The binder covers a mostly helical surface of a tail assembly chaperone, where glutamates lie among small alanines and a few larger hydrophobic side chains, with several loop residues alongside. The binder is an antibody Fv, made of the variable domains of a heavy chain (HC) and a light chain (LC).

Target sequence: MKLTVKRPETTVEFCLDGELFSRYEELTADLAEARKMALADGRLNGEPNTIARQIVGLAQEMRAETVTFTLRGMPRQEWAKLIAENPPREDHPVDRTFGANAEALMAEAIPACIVGVKKDGEPVEFTPATDWAELAAEMTDSQYDEFVLKTMSVNRGRQEVPFSQAAYKLTADSEQM

Starting Fv: VH: QVQLQESGPGLVKPSETLSLTCTVSGFSISDYSLHWVRQAPGKGLEWLGVITYNGDTHYNTPFTSRLTISVDTSKNQFSLKLSSVTAADTAVYYCARLYYVLIRHWGQGTLVTVSS VL: EIVLTQSPDFQSVTPKEKVTITCRASQSVFIYLHWYQQKPDQSPKLLIKHTSILESGIPSRFSGSGSGTDFTLTINSLEAEDAATYYCQQNLSKLWTFGQGTKLEIK

In silico complex, binder last:
Amino acid sequence: MKLTVKRPETTVEFCLDGELFSRYEELTADLAEARKMALADGRLNGEPNTIARQIVGLAQEMRAETVTFTLRGMPRQEWAKLIAENPPREDHPVDRTFGANAEALMAEAIPACIVGVKKDGEPVEFTPATDWAELAAEMTDSQYDEFVLKTMSVNRGRQEVPFSQAAYKLTADSEQM
Amino acid sequence: QVQLQESGPGLVKPSETLSLTCTVSGFSISDYSLHWVRQAPGKGLEWLGVITYNGDTHYNTPFTSRLTISVDTSKNQFSLKLSSVTAADTAVYYCARLYYVLIRHWGQGTLVTVSS
Amino acid sequence: EIVLTQSPDFQSVTPKEKVTITCRASQSVFIYLHWYQQKPDQSPKLLIKHTSILESGIPSRFSGSGSGTDFTLTINSLEAEDAATYYCQQNLSKLWTFGQGTKLEIK
């Protein structure tokens, strides 16, 4: 019997319509602000619910324009090699945190980790090595950062530290909202 | 050790089809994309196209009607066919392997002369 | 099509001089600009990736800078073995392009 490793995967949802995405980000920020104001002033309790309903409606529109990328972690030796090939810039705080030139590392790592793209559960043709850079060039920083975070997550592994049980509880509570 | 080697006829007659093979070793062609690049004598590098590991092809615009890039996984080989050649197609032809998003390995190149 | 225009086309240079080669893109290519070196009768070799990152084994006298549409390759203290033709290349687009090349000769 030959042992075969299935490397971890994660997903990134990406809305192709930048106007819808911008409206979503604005409403999300508005909701957060409205909730702060409602906590300080009880007379404003209805405002967060109105904004939340707008977000739900917008999310349905966004799903029609959203694709799902599946990212798979690289074999550990390939990840280590990519890190070594992209050394951090001198006196660069972001690169020091990443342990590499963050911009150049991600320009290689993100397309290397994309293994599939789906829309409404159906595969979409996408060749990462040739198609990623053009798509990334059209992204907002927040859209691109989601790919960065997920790429780092699948390649550095999950850190199951003692306090991660508390983080799991917070995540479960958030999903109920 | 990664190696790429171009092979094929050094002389092709006008209007015929130029056919080249890139034989690779040190890696499985099913895992990597291959590019073809050419260089006319005394001129610069010209990107011809790519075949990706999943079989998709992209060709430089002037070549879309004449160029075919293909793979034979059983032979660990890539192929280039360029139809209806003229003297303007005389060049050194390189195959090159993509490593992630960059070409890092080149063949030594093979000169193809188009002459009657 | 993204056109890359290099300057100069040719330069005769003295050893130990600083040499600057420029590449201008017809539209922004962000960091997706790379430099290749081709010595006479040899295959091209990747020199600098993603604007400014030296490929493994490339001497530190080489450096790259720029962003968007304007990029520069610098050789800080030219050596005789640096006599070659230098090409910029972009892969922002799936349709790759090379600059026309800059030939350096040692004098």

Numbering runs sequentially along each chain and follows no antibody scheme. Each mutant is made from, and compared with, the parent, meaning the best design so far. All structures and effects described here come from computation, and none has been measured in an experiment.

## Mutant 1: LC position 31

What does LC I31->R do in CDR-L1?

The mutant is predicted to bind much worse. In the parent, the isoleucine rests against target E103. An arginine could in principle pair with that glutamate, but the mutant cannot be placed reliably on the target, so no contacts explain the loss. The starting design remains the parent.

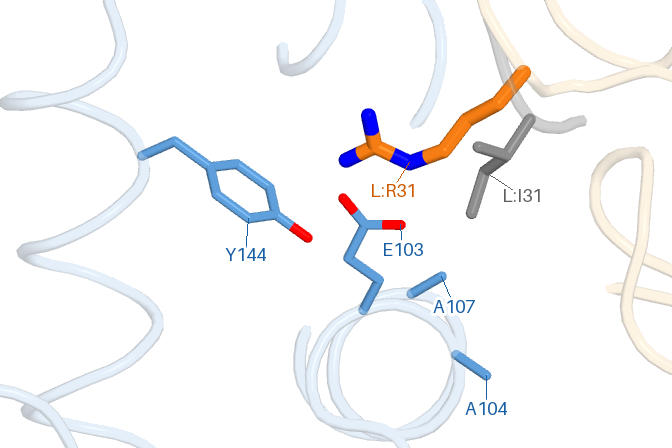
LC I31->R near target E103, A104 and A107, with the old side chain in gray, the new one in orange and target residues in blue. Each close-up shows one of several predicted models, with close polar atoms joined by dashes; some don't hold up in repeat predictions, and the text doesn't count them.

## Mutant 2: HC positions 53 and 100

How does the design respond to HC Y53->S + HC Y100->R?

It is predicted to bind better. In CDR-H3, HC Y100 lies against target M74, L82 and A112 and hydrogen-bonds to target E78. The arginine keeps the contact with target L82, leans on E108 and forms salt bridges with both E85 and E108. In CDR-H2, HC Y53 only grazes target P128, and the serine makes no lasting contact.

A positive charge between two glutamates is a plausible source of the gain, though this mutant cannot separate the two replacements. Both are carried forward.

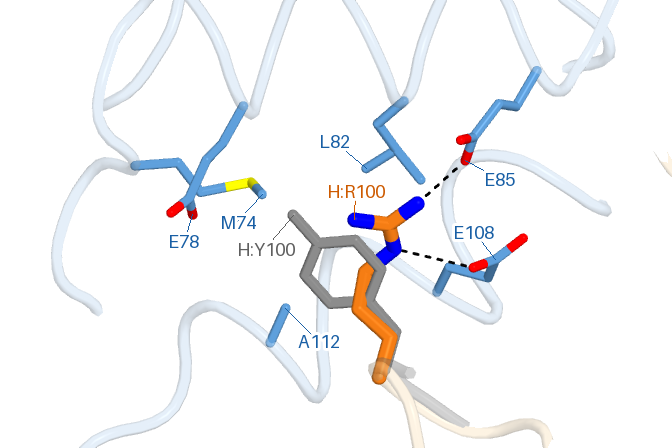
HC Y100->R among target M74, E78, L82, E85, E108 and A112.

## Mutant 3: HC position 56

What follows from HC D56->N in CDR-H2?

Predicted binding improves. The aspartate holds a negative charge close to target E125, which is also negative. Asparagine is similar in size but neutral, and it settles against that glutamate and donates a hydrogen bond. Trading repulsion for attraction probably outweighs the contact lost between LC H50 and target A104. This mutant becomes the parent.

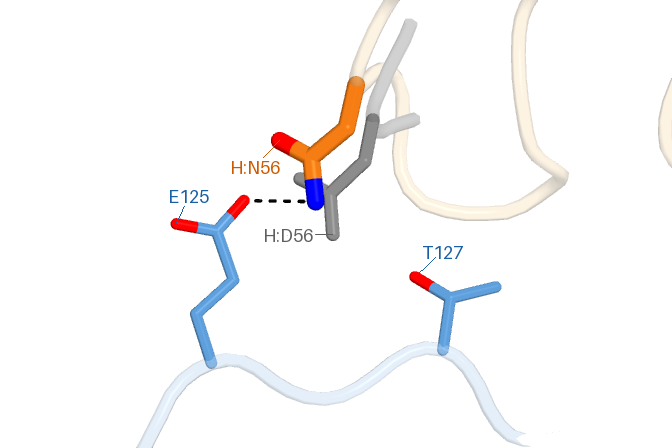
HC D56->N beside target E125 and T127.

## Mutant 4: LC positions 49 and 92

How does LC K49->Y + LC L92->W compare with the parent?

It is predicted to bind far worse. In the parent, the framework residue LC K49 forms a salt bridge with target E108. LC L92, in CDR-L3, sits against target A133 and shares a backbone hydrogen bond with target E134. The mutant has no dependable modelled position, so the lost charge, the added bulk or both could be responsible. Neither replacement is kept.

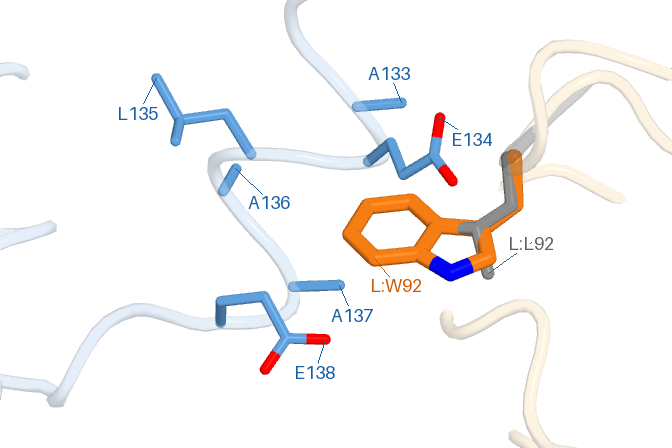
LC L92->W, laid onto the parent's pose, near target A133, E134 and A137.

## Mutant 5: LC position 53

What is the effect of LC I53->V in CDR-L2?

This mutant is predicted to bind better. Isoleucine presses on target N101 and A104, whereas valine, one carbon smaller, only brushes them and target E85, N86 and P87. Meanwhile LC H50 regains its contact with target A104. The smaller side chain may give its neighbour room to settle against the helix. The valine is carried forward.

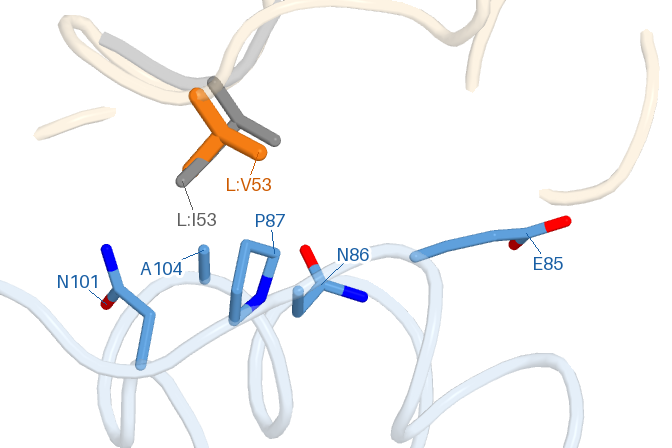
LC I53->V with target E85, N86, P87, N101 and A104.

## Mutant 6: LC position 92

How does LC L92->G fare?

The design is predicted to bind worse. Leucine provides packing against target A133 and a backbone hydrogen bond to target E134, while glycine hardly reaches either. LC F30 also loses its contact with target A137. Glycine removes a hydrophobic side chain and frees the backbone, which may loosen this part of the interface. The leucine stays.

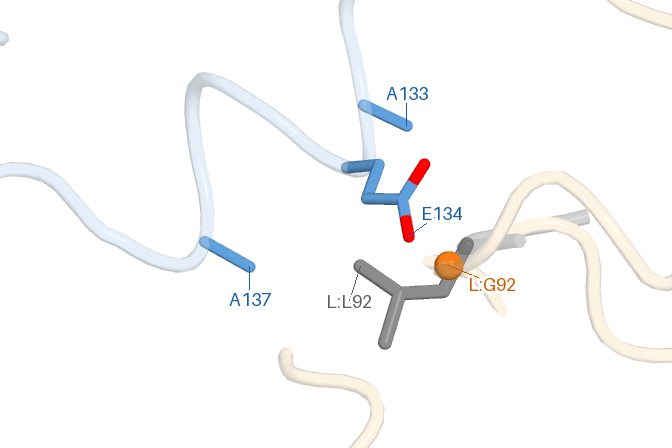
LC L92->G next to target A133, E134 and A137.

## Mutant 7: HC position 29

What happens with HC I29->V in CDR-H1?

Predicted binding is about the same. Neither side chain makes a lasting contact with the target, so this conservative replacement probably leaves the interface undisturbed. The parent is retained.

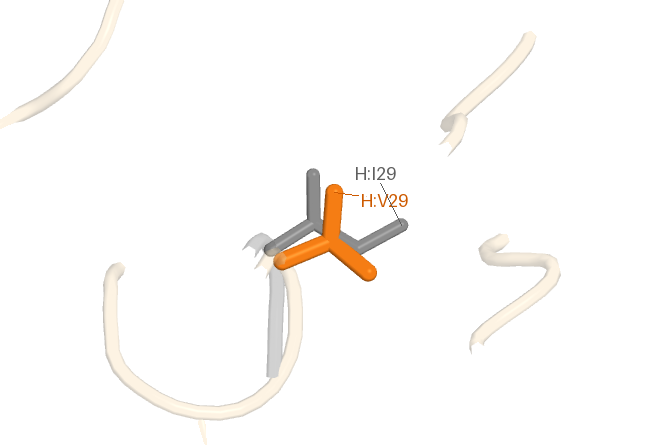
HC I29->V, with no target residue close enough to be drawn.

## Mutant 8: HC position 100

Where does HC R100->H leave the design?

It is predicted to bind much worse. Arginine lies against target L82 and E108 and pairs with the charges of target E85 and E108. Histidine only skims target M74, E78, L82 and E108, with no salt bridge. Being shorter and mostly uncharged at neutral pH, it appears unable to link the two glutamates. The parent keeps its arginine.

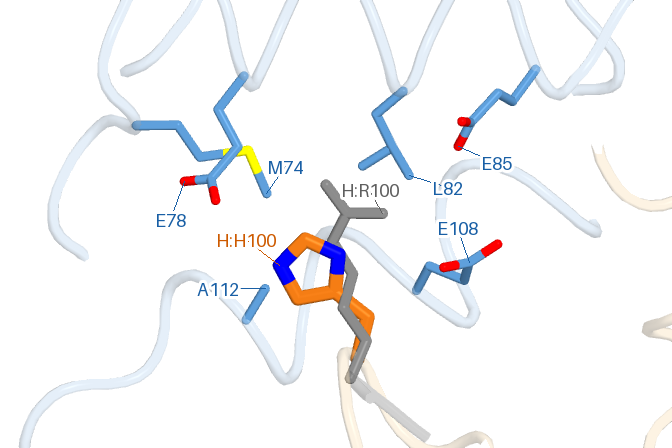
HC R100->H among target M74, E78, L82, E85 and E108.

## Mutant 9: LC position 94

What does LC K94->R do in CDR-L3?

The mutant is predicted to bind about as well as the parent. Lysine forms a salt bridge with target D131, and so does arginine. Either positive side chain seems to suit this aspartate, and the lysine is left in place.

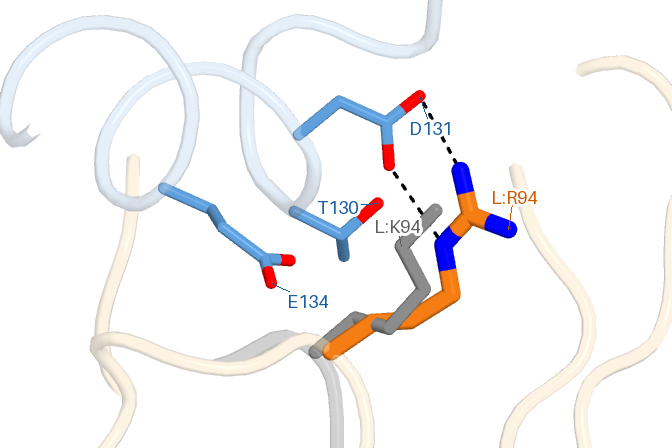
LC K94->R near target T130, D131 and E134.

## Mutant 10: LC position 52

How does LC S52->K in CDR-L2 affect the design?

Binding is predicted to be worse. The small, neutral serine makes only a glancing contact with target N101. Lysine brings a positive charge close to target R89, and repulsion is the likely cost. Even on a largely acidic surface, the nearest charge matters. The replacement is dropped.

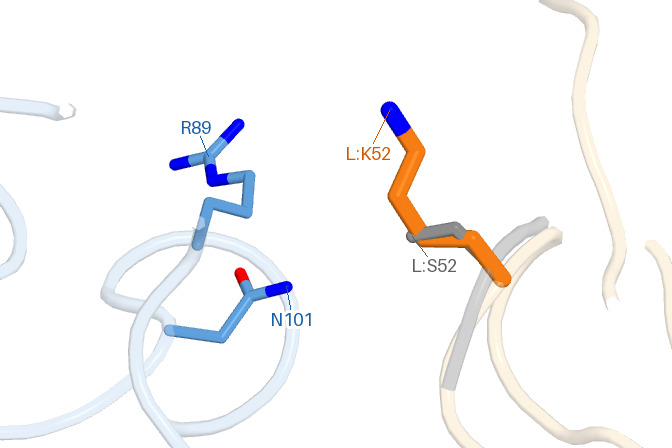
LC S52->K beside target R89 and N101.

## Mutant 11: HC position 102

What comes of HC L102->K in CDR-H3?

This mutant is predicted to bind worse. Leucine scarcely meets target E108, while lysine forms a salt bridge with it. However, HC R104 loses its own bridge to that glutamate, and LC H50 no longer rests on it.

Elsewhere, LC K49 gains a salt bridge with target E85, and LC I31 and LC K94 gain packing against target A104 and D131, respectively. These gains apparently do not make up for displacing the glutamate's existing partners. The parent is unchanged.

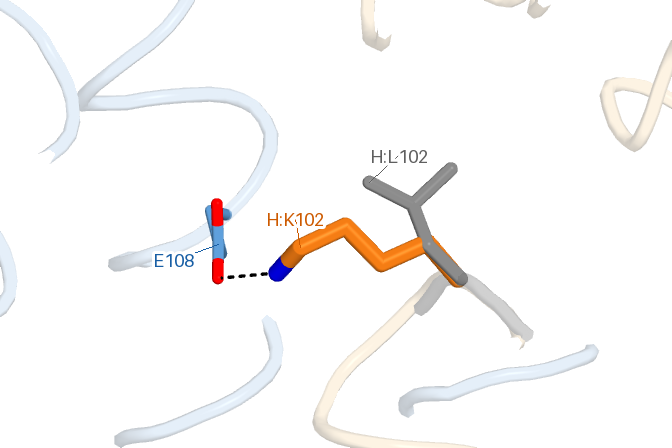
HC L102->K next to target E108.

## Mutant 12: LC position 94

How does LC K94->Y compare with the parent?

It is predicted to bind worse. The lysine's salt bridge with target D131 disappears, and tyrosine merely grazes target T130. Since arginine is tolerated here, positive charge seems to be what this position contributes. The lysine stays.

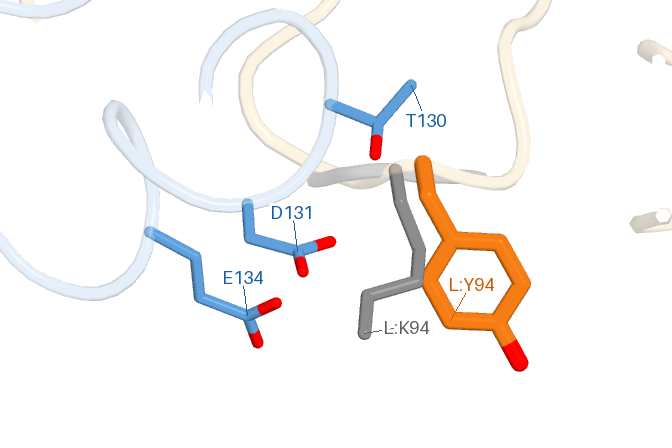
LC K94->Y with target T130, D131 and E134.

## Mutant 13: HC position 99

What is the effect of HC Y99->D in CDR-H3?

Predicted binding is essentially unchanged. The tyrosine hydrogen-bonds to target E78 in the starting design, but in this parent it only brushes target K81, so there is probably little to lose. Aspartate finds no steady partner. HC R100 stops packing against target E108 but keeps its salt bridges. The replacement is not carried forward.

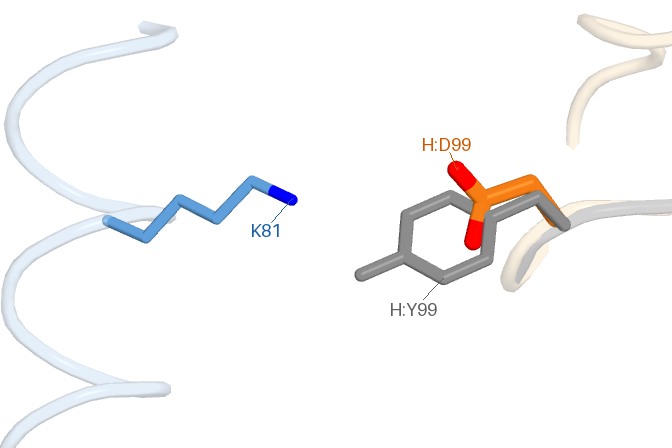
HC Y99->D near target K81.

## Mutant 14: LC position 31

What does LC I31->R do in the current parent?

It is predicted to bind far worse, as it is in the starting design. This time the contacts can be read: arginine lies against target E103 as isoleucine does and adds a salt bridge to it, while LC K94 gains packing against target D131. These contacts do not explain the loss, and they show that an added salt bridge does not guarantee a better prediction. The isoleucine is retained.

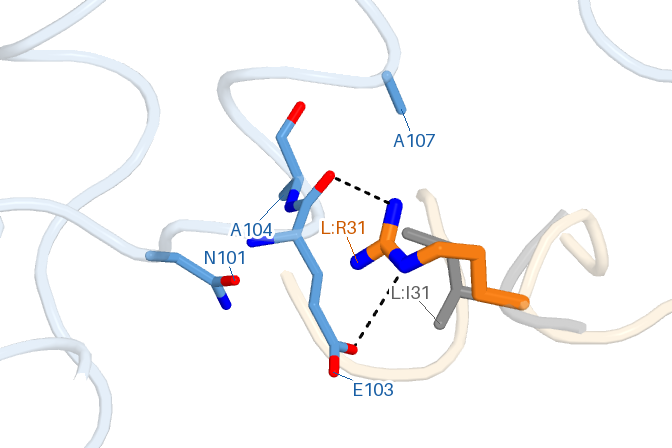
LC I31->R beside target N101, E103, A104 and A107.

## Mutant 15: HC position 100 and LC position 32

How does HC R100->H + LC Y32->R fare?

The pair is predicted to bind much worse. In the parent, HC R100 bridges target E85 and E108, and LC Y32 in CDR-L1 covers target A133. No trustworthy arrangement of the mutant complex emerges. The histidine alone already causes a large predicted loss, so the effect of LC Y32->R cannot be judged. Both are discarded.

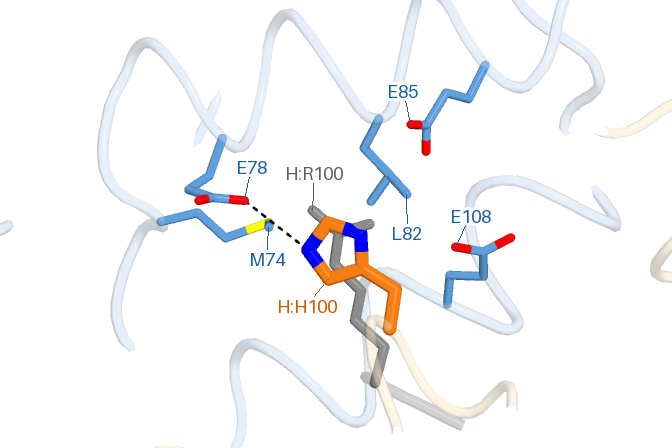
HC R100->H with target M74, E78, L82, E85 and E108.

## Mutant 16: HC position 100

What happens with HC R100->W?

The mutant is predicted to bind worse. Tryptophan gives up the arginine's contact with target L82 and its salt bridges with target E85 and E108. It lies instead against target M74 and A112, as the starting tyrosine does, and HC Y99 recovers its hydrogen bond to target E78. These contacts may partly offset the missing charge, which would explain why the loss is smaller than with histidine. The arginine stays.

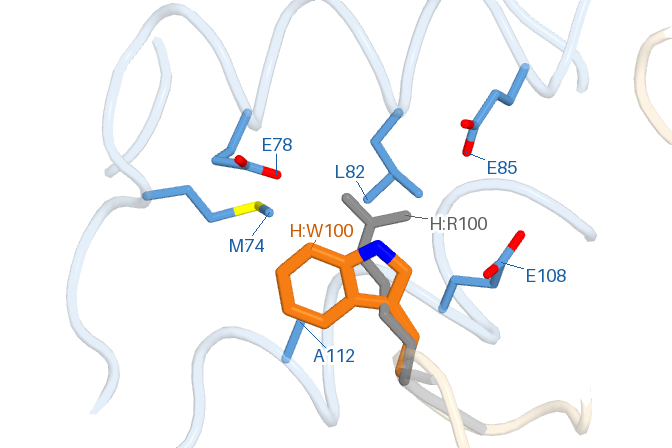
HC R100->W among target M74, E78, L82, E85, E108 and A112.

## The final design

The best design overall is mutant 5, which carries HC Y53->S + HC D56->N + HC Y100->R + LC I53->V. It is predicted to bind much better than the starting Fv, and its interface is modelled with confidence.

Final Fv: VH: QVQLQESGPGLVKPSETLSLTCTVSGFSISDYSLHWVRQAPGKGLEWLGVITSNGNTHYNTPFTSRLTISVDTSKNQFSLKLSSVTAADTAVYYCARLYRVLIRHWGQGTLVTVSS VL: EIVLTQSPDFQSVTPKEKVTITCRASQSVFIYLHWYQQKPDQSPKLLIKHTSVLESGIPSRFSGSGSGTDFTLTINSLEAEDAATYYCQQNLSKLWTFGQGTKLEIK

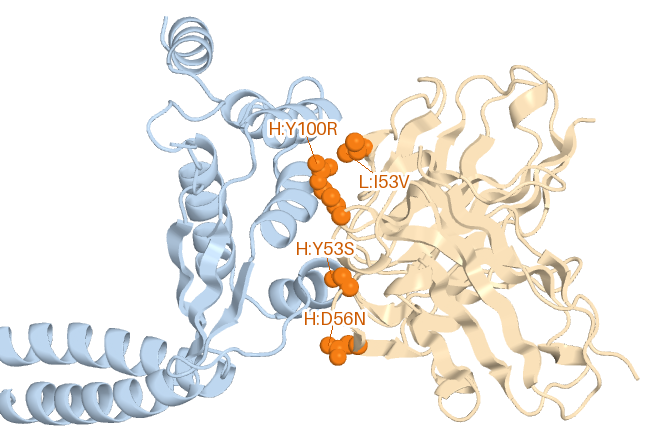
The whole final complex, with the target in pale blue, the binder in pale orange and the side chains that differ from the start as orange spheres.

## What this target wants from a binder

The predictions favor positive charge at specific sites. At HC 100, arginine reaches target E85 and E108 and outperforms histidine and tryptophan. At LC 94, either lysine or arginine pairs with target D131. HC R104 and LC K49 also engage target E108, although neither is tested alone. Beside target E125, a neutral hydrogen-bond donor at HC 56 is preferred to an acid.

Elsewhere on the LC, the predictions favor aliphatic side chains: isoleucine at LC 31 against target E103, leucine at LC 92 against target A133, and the smaller valine at LC 53. The rings of LC F30, Y32 and H50 cover target alanines, while HC L98 and V101 rest on target A129.

The changes to avoid are placing like charges together, removing the charge at HC 100 or LC 94, adding a competitor for target E108 at HC 102, and putting glycine at LC 92 or arginine at LC 31.